# Mutating a minibinder against a bacterial protein tyrosine phosphatase

The target is a bacterial protein tyrosine phosphatase.

Target sequence: MIHVLFVCHGNICRSTMSQFVMQYLVEAQQLQDQFYIDSAATSREEIGNDVHYGTKAKLREMNIPFTHHAARQMTKKDYTDFDYLIGMDEANLRNMQRISGGDPQHKIYSLLSFAGRRDSIADPWYTGNFDATFQDVWEGCNALLETLKKEL

Starting binder: NRERERRRRLRRKVRIISRETYKEVKKSGNEEAERIFEEYVRLIQDAHEDGDTEEAYRLALELERIIEEVLANQ

Computed backbone of the complex, before any changes:
Amino acid sequence: MIHVLFVCHGNICRSTMSQFVMQYLVEAQQLQDQFYIDSAATSREEIGNDVHYGTKAKLREMNIPFTHHAARQMTKKDYTDFDYLIGMDEANLRNMQRISGGDPQHKIYSLLSFAGRRDSIADPWYTGNFDATFQDVWEGCNALLETLKKEL
Amino acid sequence: NRERERRRRLRRKVRIISRETYKEVKKSGNEEAERIFEEYVRLIQDAHEDGDTEEAYRLALELERIIEEVLANQ
């Protein structure tokens, strides 16, 4: 079983969107028993808050199911427990490195790096643009899933 | 308490400013404004990560002012 943790600043927009998109993709290929998928934040700003209403609206529009998720901060135990820790932007990657004590097992990745891209996923909390963020999340999660299937 | 309420109020102001500014940037199609917006979002996120909501708010106001000037000169 492969454990995947999506991480962003607040754990209400990008990382929750990624979590539910990835869950949808693994279920569509009947791989749900091979994956454990969760999400967390680098900050404490949104702890306890549910998935952002804009993220929910976008997932509904795309017919992607989701459940309640209370925002939580990534821990050093998460670094031990997860096989892949996936950030959305450079700030996420920097903070995940700090929390993990320098990523000694090389488990931290940018989501878009799996799609061969070097740019970041924009934070719709600041932009209001959930469409652009969804397109990037969709591309990244599809590429991530194709890579991880080779590990099964 | 009053400090937590103050931080929440400032965060909401940052969100409003950033979203309104982004609308103007996208409407303009101005590439310089787009780069400035992205840079300031990174600075604001760093301030929030440090727990410095006042600095984040200052940066959001600065972003708004700079974008207004850039777009007025296009």
């Amino acid at each position: 079983m492969i454990h995947v943790l999506f991480v962003c600043h607040g754990n209400i927009c990008r990382s929750t969107m990624s979590q539910f998109v990835m869950q949808y993709l693994v279920e569509a290929q009947q791989l749900q028993d091979q994956f454990y998928i969760d999400s967390a934040a680098t900050s404490r700003e949104e702890i306890g808050n549910d998935v952002h209403y804009g993220t929910k609206a976008k997932l509904r529009e795309m017919n992607i199911p989701f459940t309640h998720h209370a925002a939580r901060q990534m821990t050093k135990k998460d670094y031990t427990d997860f096989d892949y820790l996936i950030g959305m932007d450079e700030a996420n990657l920097r903070n995940m490195q700090r929390i993990s004590g320098g990523d000694p097992q090389h488990k931290i990745y940018s989501l878009l790096s799996f799609a061969g891209r070097r740019d970041s996923i924009a934070d719709p909390w600041y932009t209001g643009n959930f469409d652009a963020t969804f397109q990037d999340v969709w591309e990244g999660c599809n590429a991530l899933l194709e890579t991880l299937k080779k590990e099964l | 308490n009053r400090e937590r309420e103050r931080r929440r109020r400032l965060r909401r102001k940052v969100r409003i400013i950033s979203r309104e500014t982004y609308k103007e940037v996208k409407k303009s199609g101005n590439e310089e404004a787009e780069r400035i917006f992205e840079e300031y979002v990174r600075l604001i996120q760093d301030a929030h990560e440090d727990g410095d909501t006042e600095e984040a708010y200052r940066l959001a106001l600065e972003l708004e002012r700079i974008i207004e000037e850039v777009l007025a000169n296009q």

All structures and outcomes here are computed by a structure prediction model, and none has been confirmed by experiment.

## 1. H48F

Predicted affinity rises over the starting design with H48F. On the binder's second helix, H48 hydrogen-bonds to target Y126. Phenylalanine gives up that bond and rests against target E45, while binder F37 comes into contact with Y126. Nonpolar packing around this tyrosine may be worth more than the lost polar bond. This variant becomes the baseline.

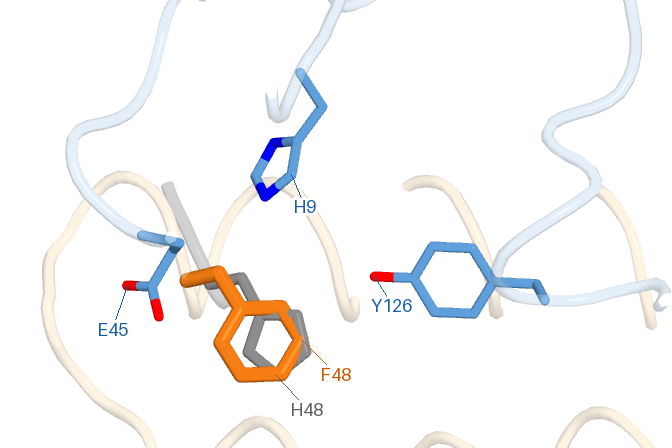
H48F with target H9, E45 and Y126, showing the old side chain in gray, the new one in orange and target residues in blue. Dashes in these pictures mark polar contacts in a single prediction; the text follows the consensus of the predictions, so the two can differ.

## 2. R19I

R19I raises predicted affinity sharply. Both residues at this first-helix position touch target G128 and form a backbone-to-backbone hydrogen bond with target Y126. The arginine also bonds to the backbone of target W125, a role that binder R15 now takes over. A compact hydrophobic side chain probably suits the surface at the glycine, at little polar cost. R19I joins the baseline.

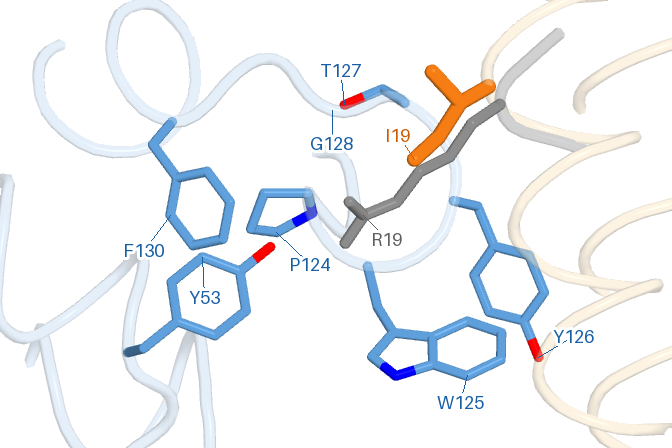
R19I beside target W125, Y126, T127 and G128.

## 3. V14K

V14K is expected to hurt binding badly. V14, on the binder's first helix, has no stable contact with the target, yet with lysine there the model cannot place the binder reliably. The contacts do not explain this, though a long, charged side chain might disturb the binder's own packing. The baseline keeps V14.

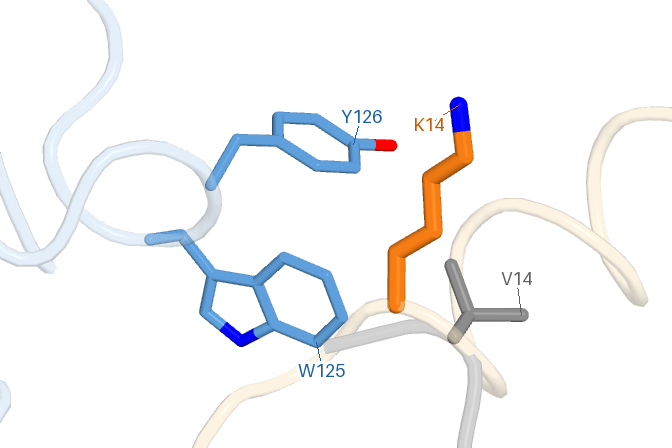
V14K with target W125 and Y126.

## 4. E49F

With E49F, predicted affinity falls. In the baseline, E49 on the second helix lies against target S43. Phenylalanine instead reaches target T42, N95 and R98. Elsewhere, binder R11 gains packing against target E46, and binder I19 loses target G128. The ring touches more residues, but they are polar and may be poor partners for it. The mutation is dropped.

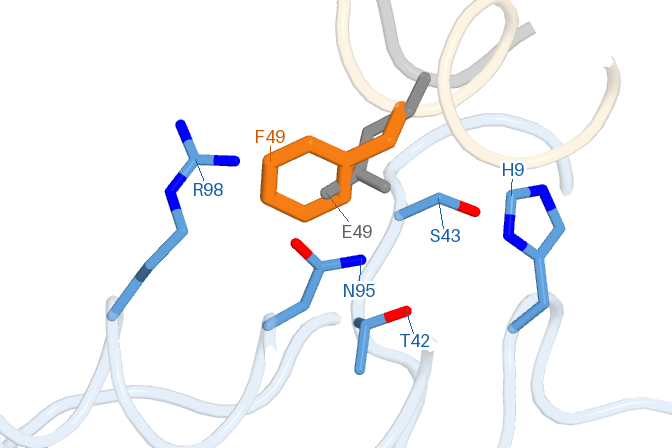
E49F among target H9, T42, S43, N95 and R98.

## 5. V14A+R15F

Predicted affinity drops steeply for V14A+R15F, and no reliable binding arrangement emerges. In the baseline, R15 on the first helix lies against target W125 and hydrogen-bonds to its backbone, which a phenylalanine side chain cannot do. That loss is a plausible cause, but binder position 14 is also sensitive, as V14K shows, so the effects cannot be separated. Neither mutation is kept.

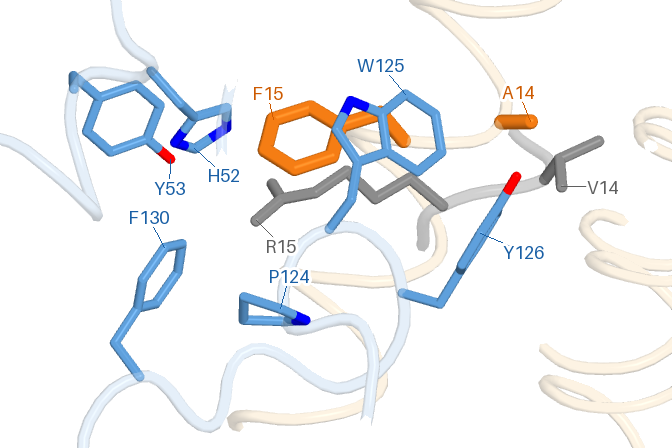
V14A+R15F near target Y53, P124, W125 and Y126.

## 6. Y22T

Y22T brings a large fall in predicted affinity. Y22 extends from the binder's first helix to target T127, and with threonine in its place the binder's position becomes uncertain. The shorter side chain probably cannot span the same gap, and it is also less favorable in a helix. Y22 stays.

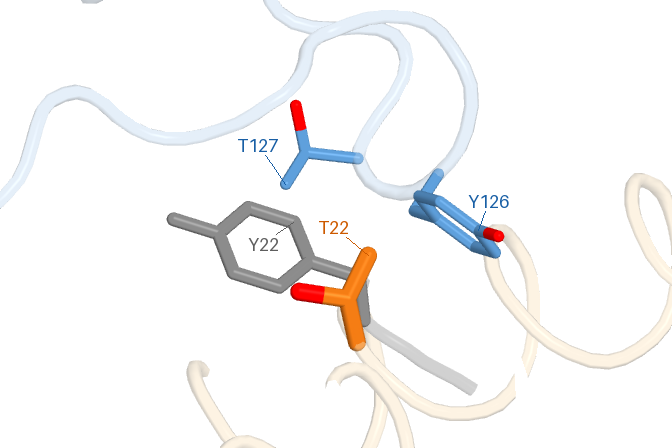
Y22T next to target Y126 and T127.

## 7. I19L

I19L is expected to hurt binding. Leucine touches target T127, giving up isoleucine's contact with target G128 and its backbone hydrogen bond with target Y126. Binder E49 gains hydrogen bonds to target H9 and T42, apparently without making up the difference. Since the two side chains are isomers, shape seems to matter here beyond hydrophobicity, perhaps by setting how the backbones meet. The baseline retains I19.

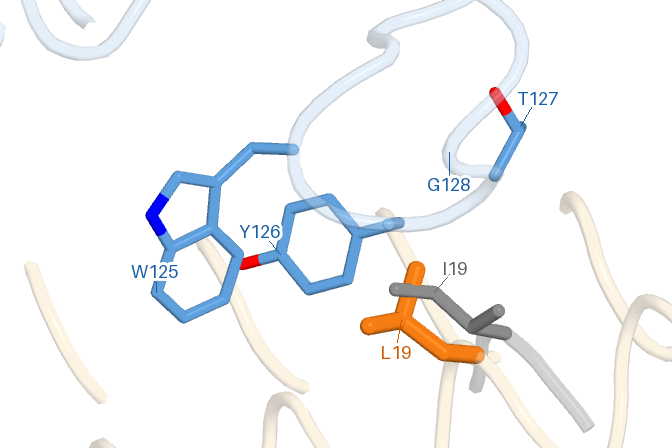
I19L alongside target W125, Y126, T127 and G128.

## 8. K26Q+E49D

K26Q+E49D is expected to help binding. On the first helix, K26 has no lasting target contact, and glutamine only grazes target N129. At binder position 49, a contact with target S43 gives way to a hydrogen bond with target H9. The shorter acid may hold its carboxylate in a better position for the histidine, although neither mutation is tested alone. Both enter the baseline.

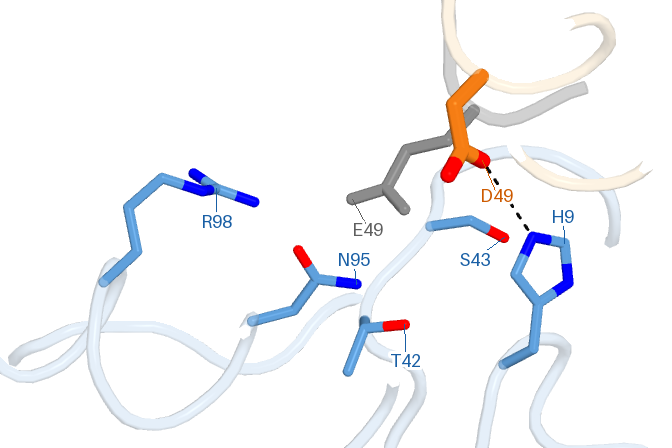
E49D with target H9, T42, S43, N95 and R98.

## 9. V41I+D49F

For V41I+D49F, predicted affinity falls a long way. On the second helix, I41 contacts target Y126 just as valine does. F49 trades the bond to target H9 for packing against target T42, N95, R98 and I99. Binder Q45 gains a hydrogen bond to target D123, and binder D46 a salt bridge to target R94, but binder I19 and F37 lose target G128 and Y126, respectively.

The binder may be shifting away from the surface around that tyrosine. The result echoes E49F, though V41I could share the blame. Both mutations are discarded.

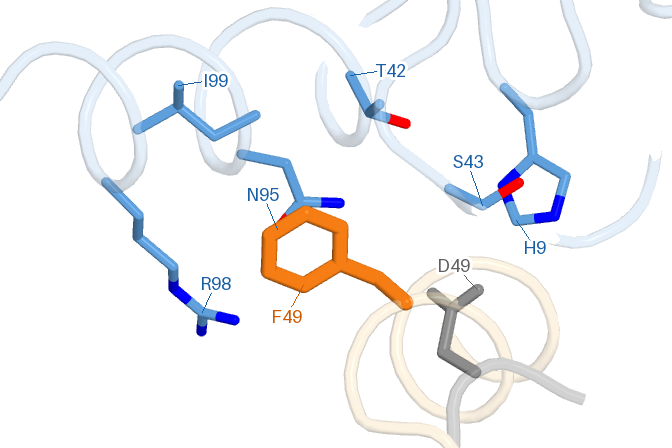
D49F amid target H9, T42, N95, R98 and I99.

## 10. F37I+D49N

F37I+D49N lowers predicted affinity. Isoleucine on the second helix loses the contact F37 makes with target Y126. Asparagine, similar to aspartate in size but neutral, loses the hydrogen bond to target H9 and only brushes target H9, S43 and E45. New contacts from binder R15, Y22 and F48 to target Y53, Y126 and W125, respectively, do not appear to compensate. Either loss could be responsible, and the baseline stands.

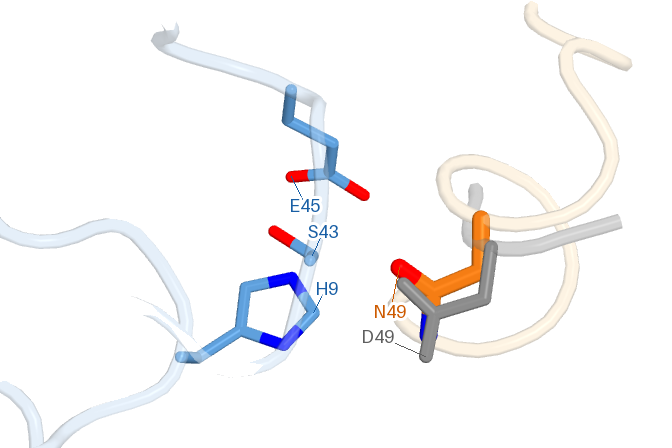
D49N near target H9, S43 and E45.

## 11. D49Y

Predicted affinity declines with D49Y. Tyrosine lies against target T42, S43, N95 and R98 but makes no hydrogen bond to target H9. As in variant 9, binder Q45 bonds to target D123 and binder D46 pairs with target R94. This single mutation suggests that a small acid suits the polar site better than a ring does, even one bearing a hydroxyl. D49 remains.

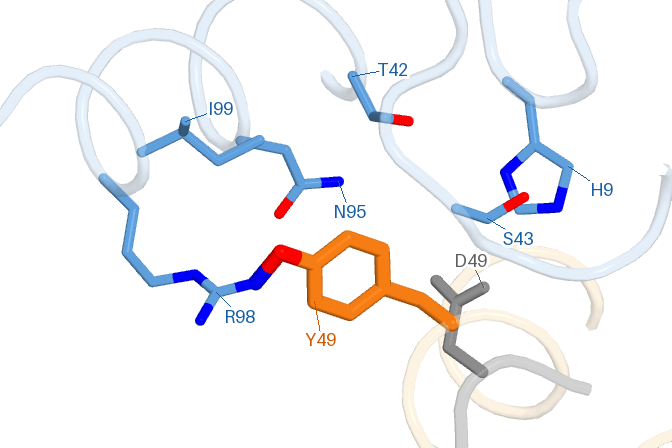
D49Y among target H9, T42, S43, N95 and R98.

## 12. Q45F+D49Y

Q45F+D49Y is expected to hurt binding severely, and the model finds no dependable placement for the binder. Both original residues address target H9 from the second helix, Q45 by packing and D49 by a hydrogen bond. D49Y alone does less damage, so Q45F appears to add to it, perhaps because two rings crowd this polar region. Neither is carried forward.

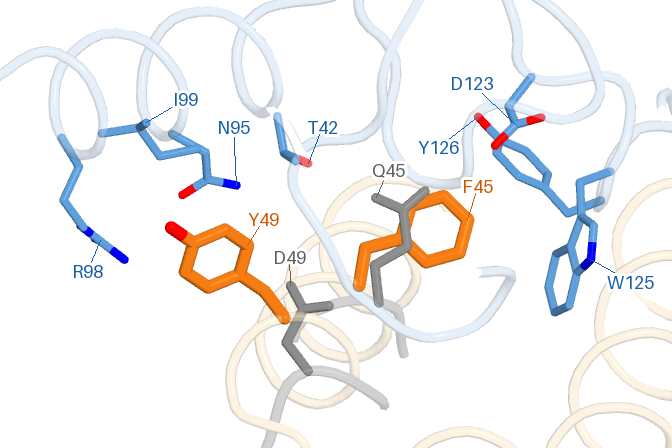
Q45F+D49Y with target T42, N95, R98, D123 and Y126.

## 13. Y22P+Q45R

Predicted affinity plunges with Y22P+Q45R, leaving the bound arrangement uncertain. Proline removes the binder ring that meets target T127 and, lacking a backbone NH, may kink the first helix. Arginine puts a longer, positively charged side chain where binder Q45 meets target H9. Given Y22T, the proline could be enough to explain the result, so the effect of Q45R remains unknown. The baseline is unchanged.

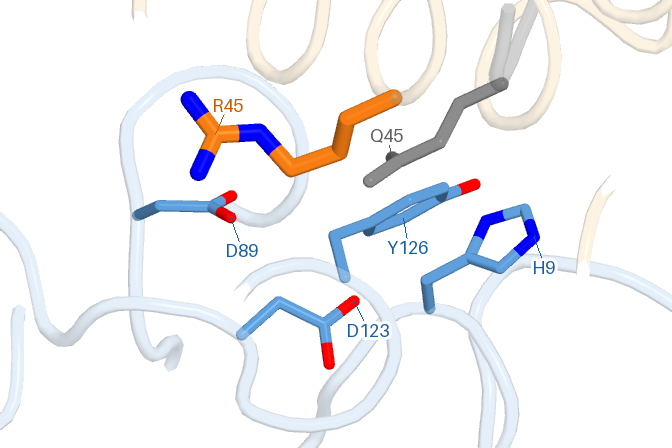
Q45R beside target H9, D89, D123 and Y126.

## 14. R12E+T53A

With R12E+T53A, predicted affinity rises. Neither binder position, 12 on the first helix or 53 on the third, has a consistent target contact before or after. Elsewhere, binder R7 gains a salt bridge to target E45, while binder R15 loses its hydrogen bond to the backbone of target W125. The benefit looks indirect, possibly through charge balance or helix stability, and cannot be assigned to either mutation. Both join the baseline.

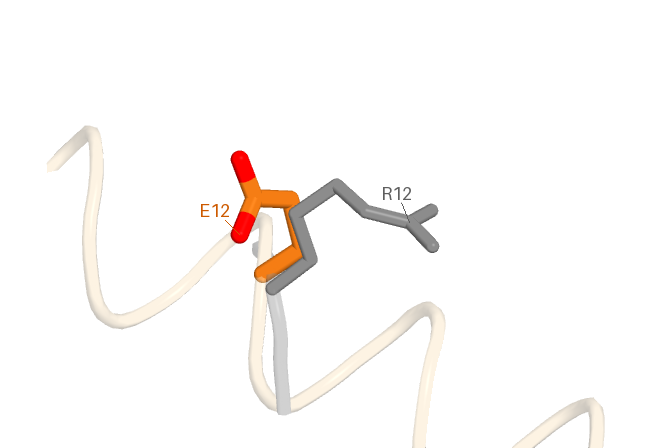
R12E on the binder, with no target residue close enough to be drawn.

## 15. R15A+S18M

A large drop in predicted affinity follows R15A+S18M, both on the first helix. Alanine still touches target W125, methionine still touches target Y126, and binder F48 gains contact with W125. However, the hydrogen bond from binder S18 to the Y126 backbone disappears. Losing that hydroxyl may be costly, as may alanine's smaller surface against the tryptophan. The pair is set aside.

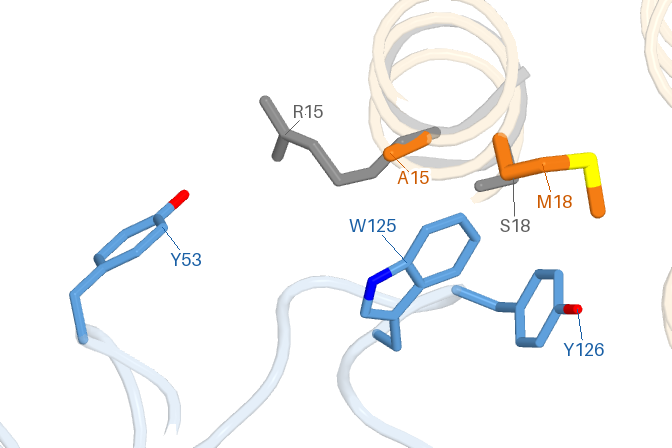
R15A+S18M next to target Y53, W125 and Y126.

## 16. F48L

F48L is expected to hurt binding. In the current baseline, binder F48 makes only glancing contact with target Y126, and leucine is similarly marginal against target E45 and Y126. Such faint contacts do not account for the difference, although the ring may fill the edge of the interface better. F48 is retained.

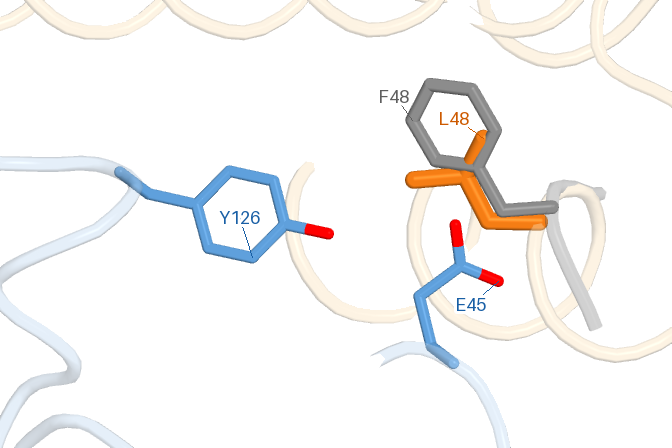
F48L with target E45 and Y126.

## The resulting design

The best design overall is variant 14, which carries R12E+R19I+K26Q+H48F+E49D+T53A. Its predicted affinity is far above that of the starting binder, and its interface is modelled with confidence.

Final binder: NRERERRRRLREKVRIISIETYKEVQKSGNEEAERIFEEYVRLIQDAFDDGDAEEAYRLALELERIIEEVLANQ

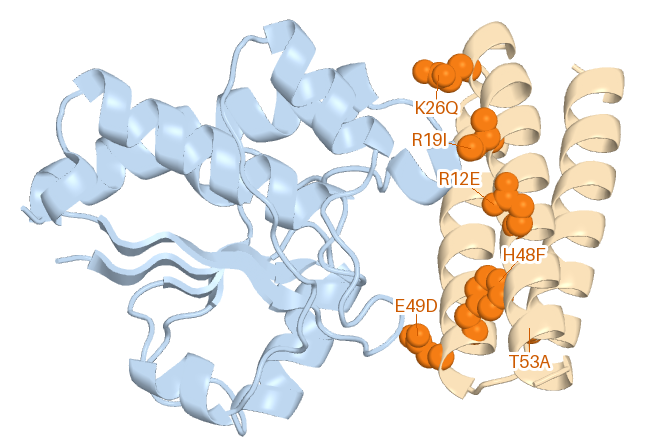
The whole final complex, with the target in pale blue, the binder in pale orange and side chains that differ from the start as orange spheres.

## What this target wants from a binder

The predictions favor a binder that grips the target stretch from W125 to G128 with two helices. On the first, R15 lies against target W125, a small hydroxyl side chain at 18 bonds to the backbone of target Y126, and tyrosine at 22 reaches target T127. Isoleucine at 19 covers target G128 while preserving the hydrogen bond between backbones, and it gives the largest predicted gain of any single mutation. From the second helix, hydrophobic F37, V41 and I44 surround target Y126, with phenylalanine preferred to histidine or leucine at nearby binder position 48.

On either side, the predictions favor polar partners. Binder R7 forms a salt bridge with target E45, and binder R11 with target E45 and E46. Target H9 is met by glutamine at binder position 45 and a short acid at 49.

The changes to avoid, by these predictions, are aromatic rings at binder position 49, leucine at 19, threonine at 22 and lysine at 14, even though V14 has no stable target contact. Replacing binder R15, S18, F37, V41 or Q45 also looks risky, but that evidence comes only from paired mutations. Additional contacts alone do not signal higher predicted affinity, especially when they displace a hydrogen bond to target H9 or the packing around target Y126.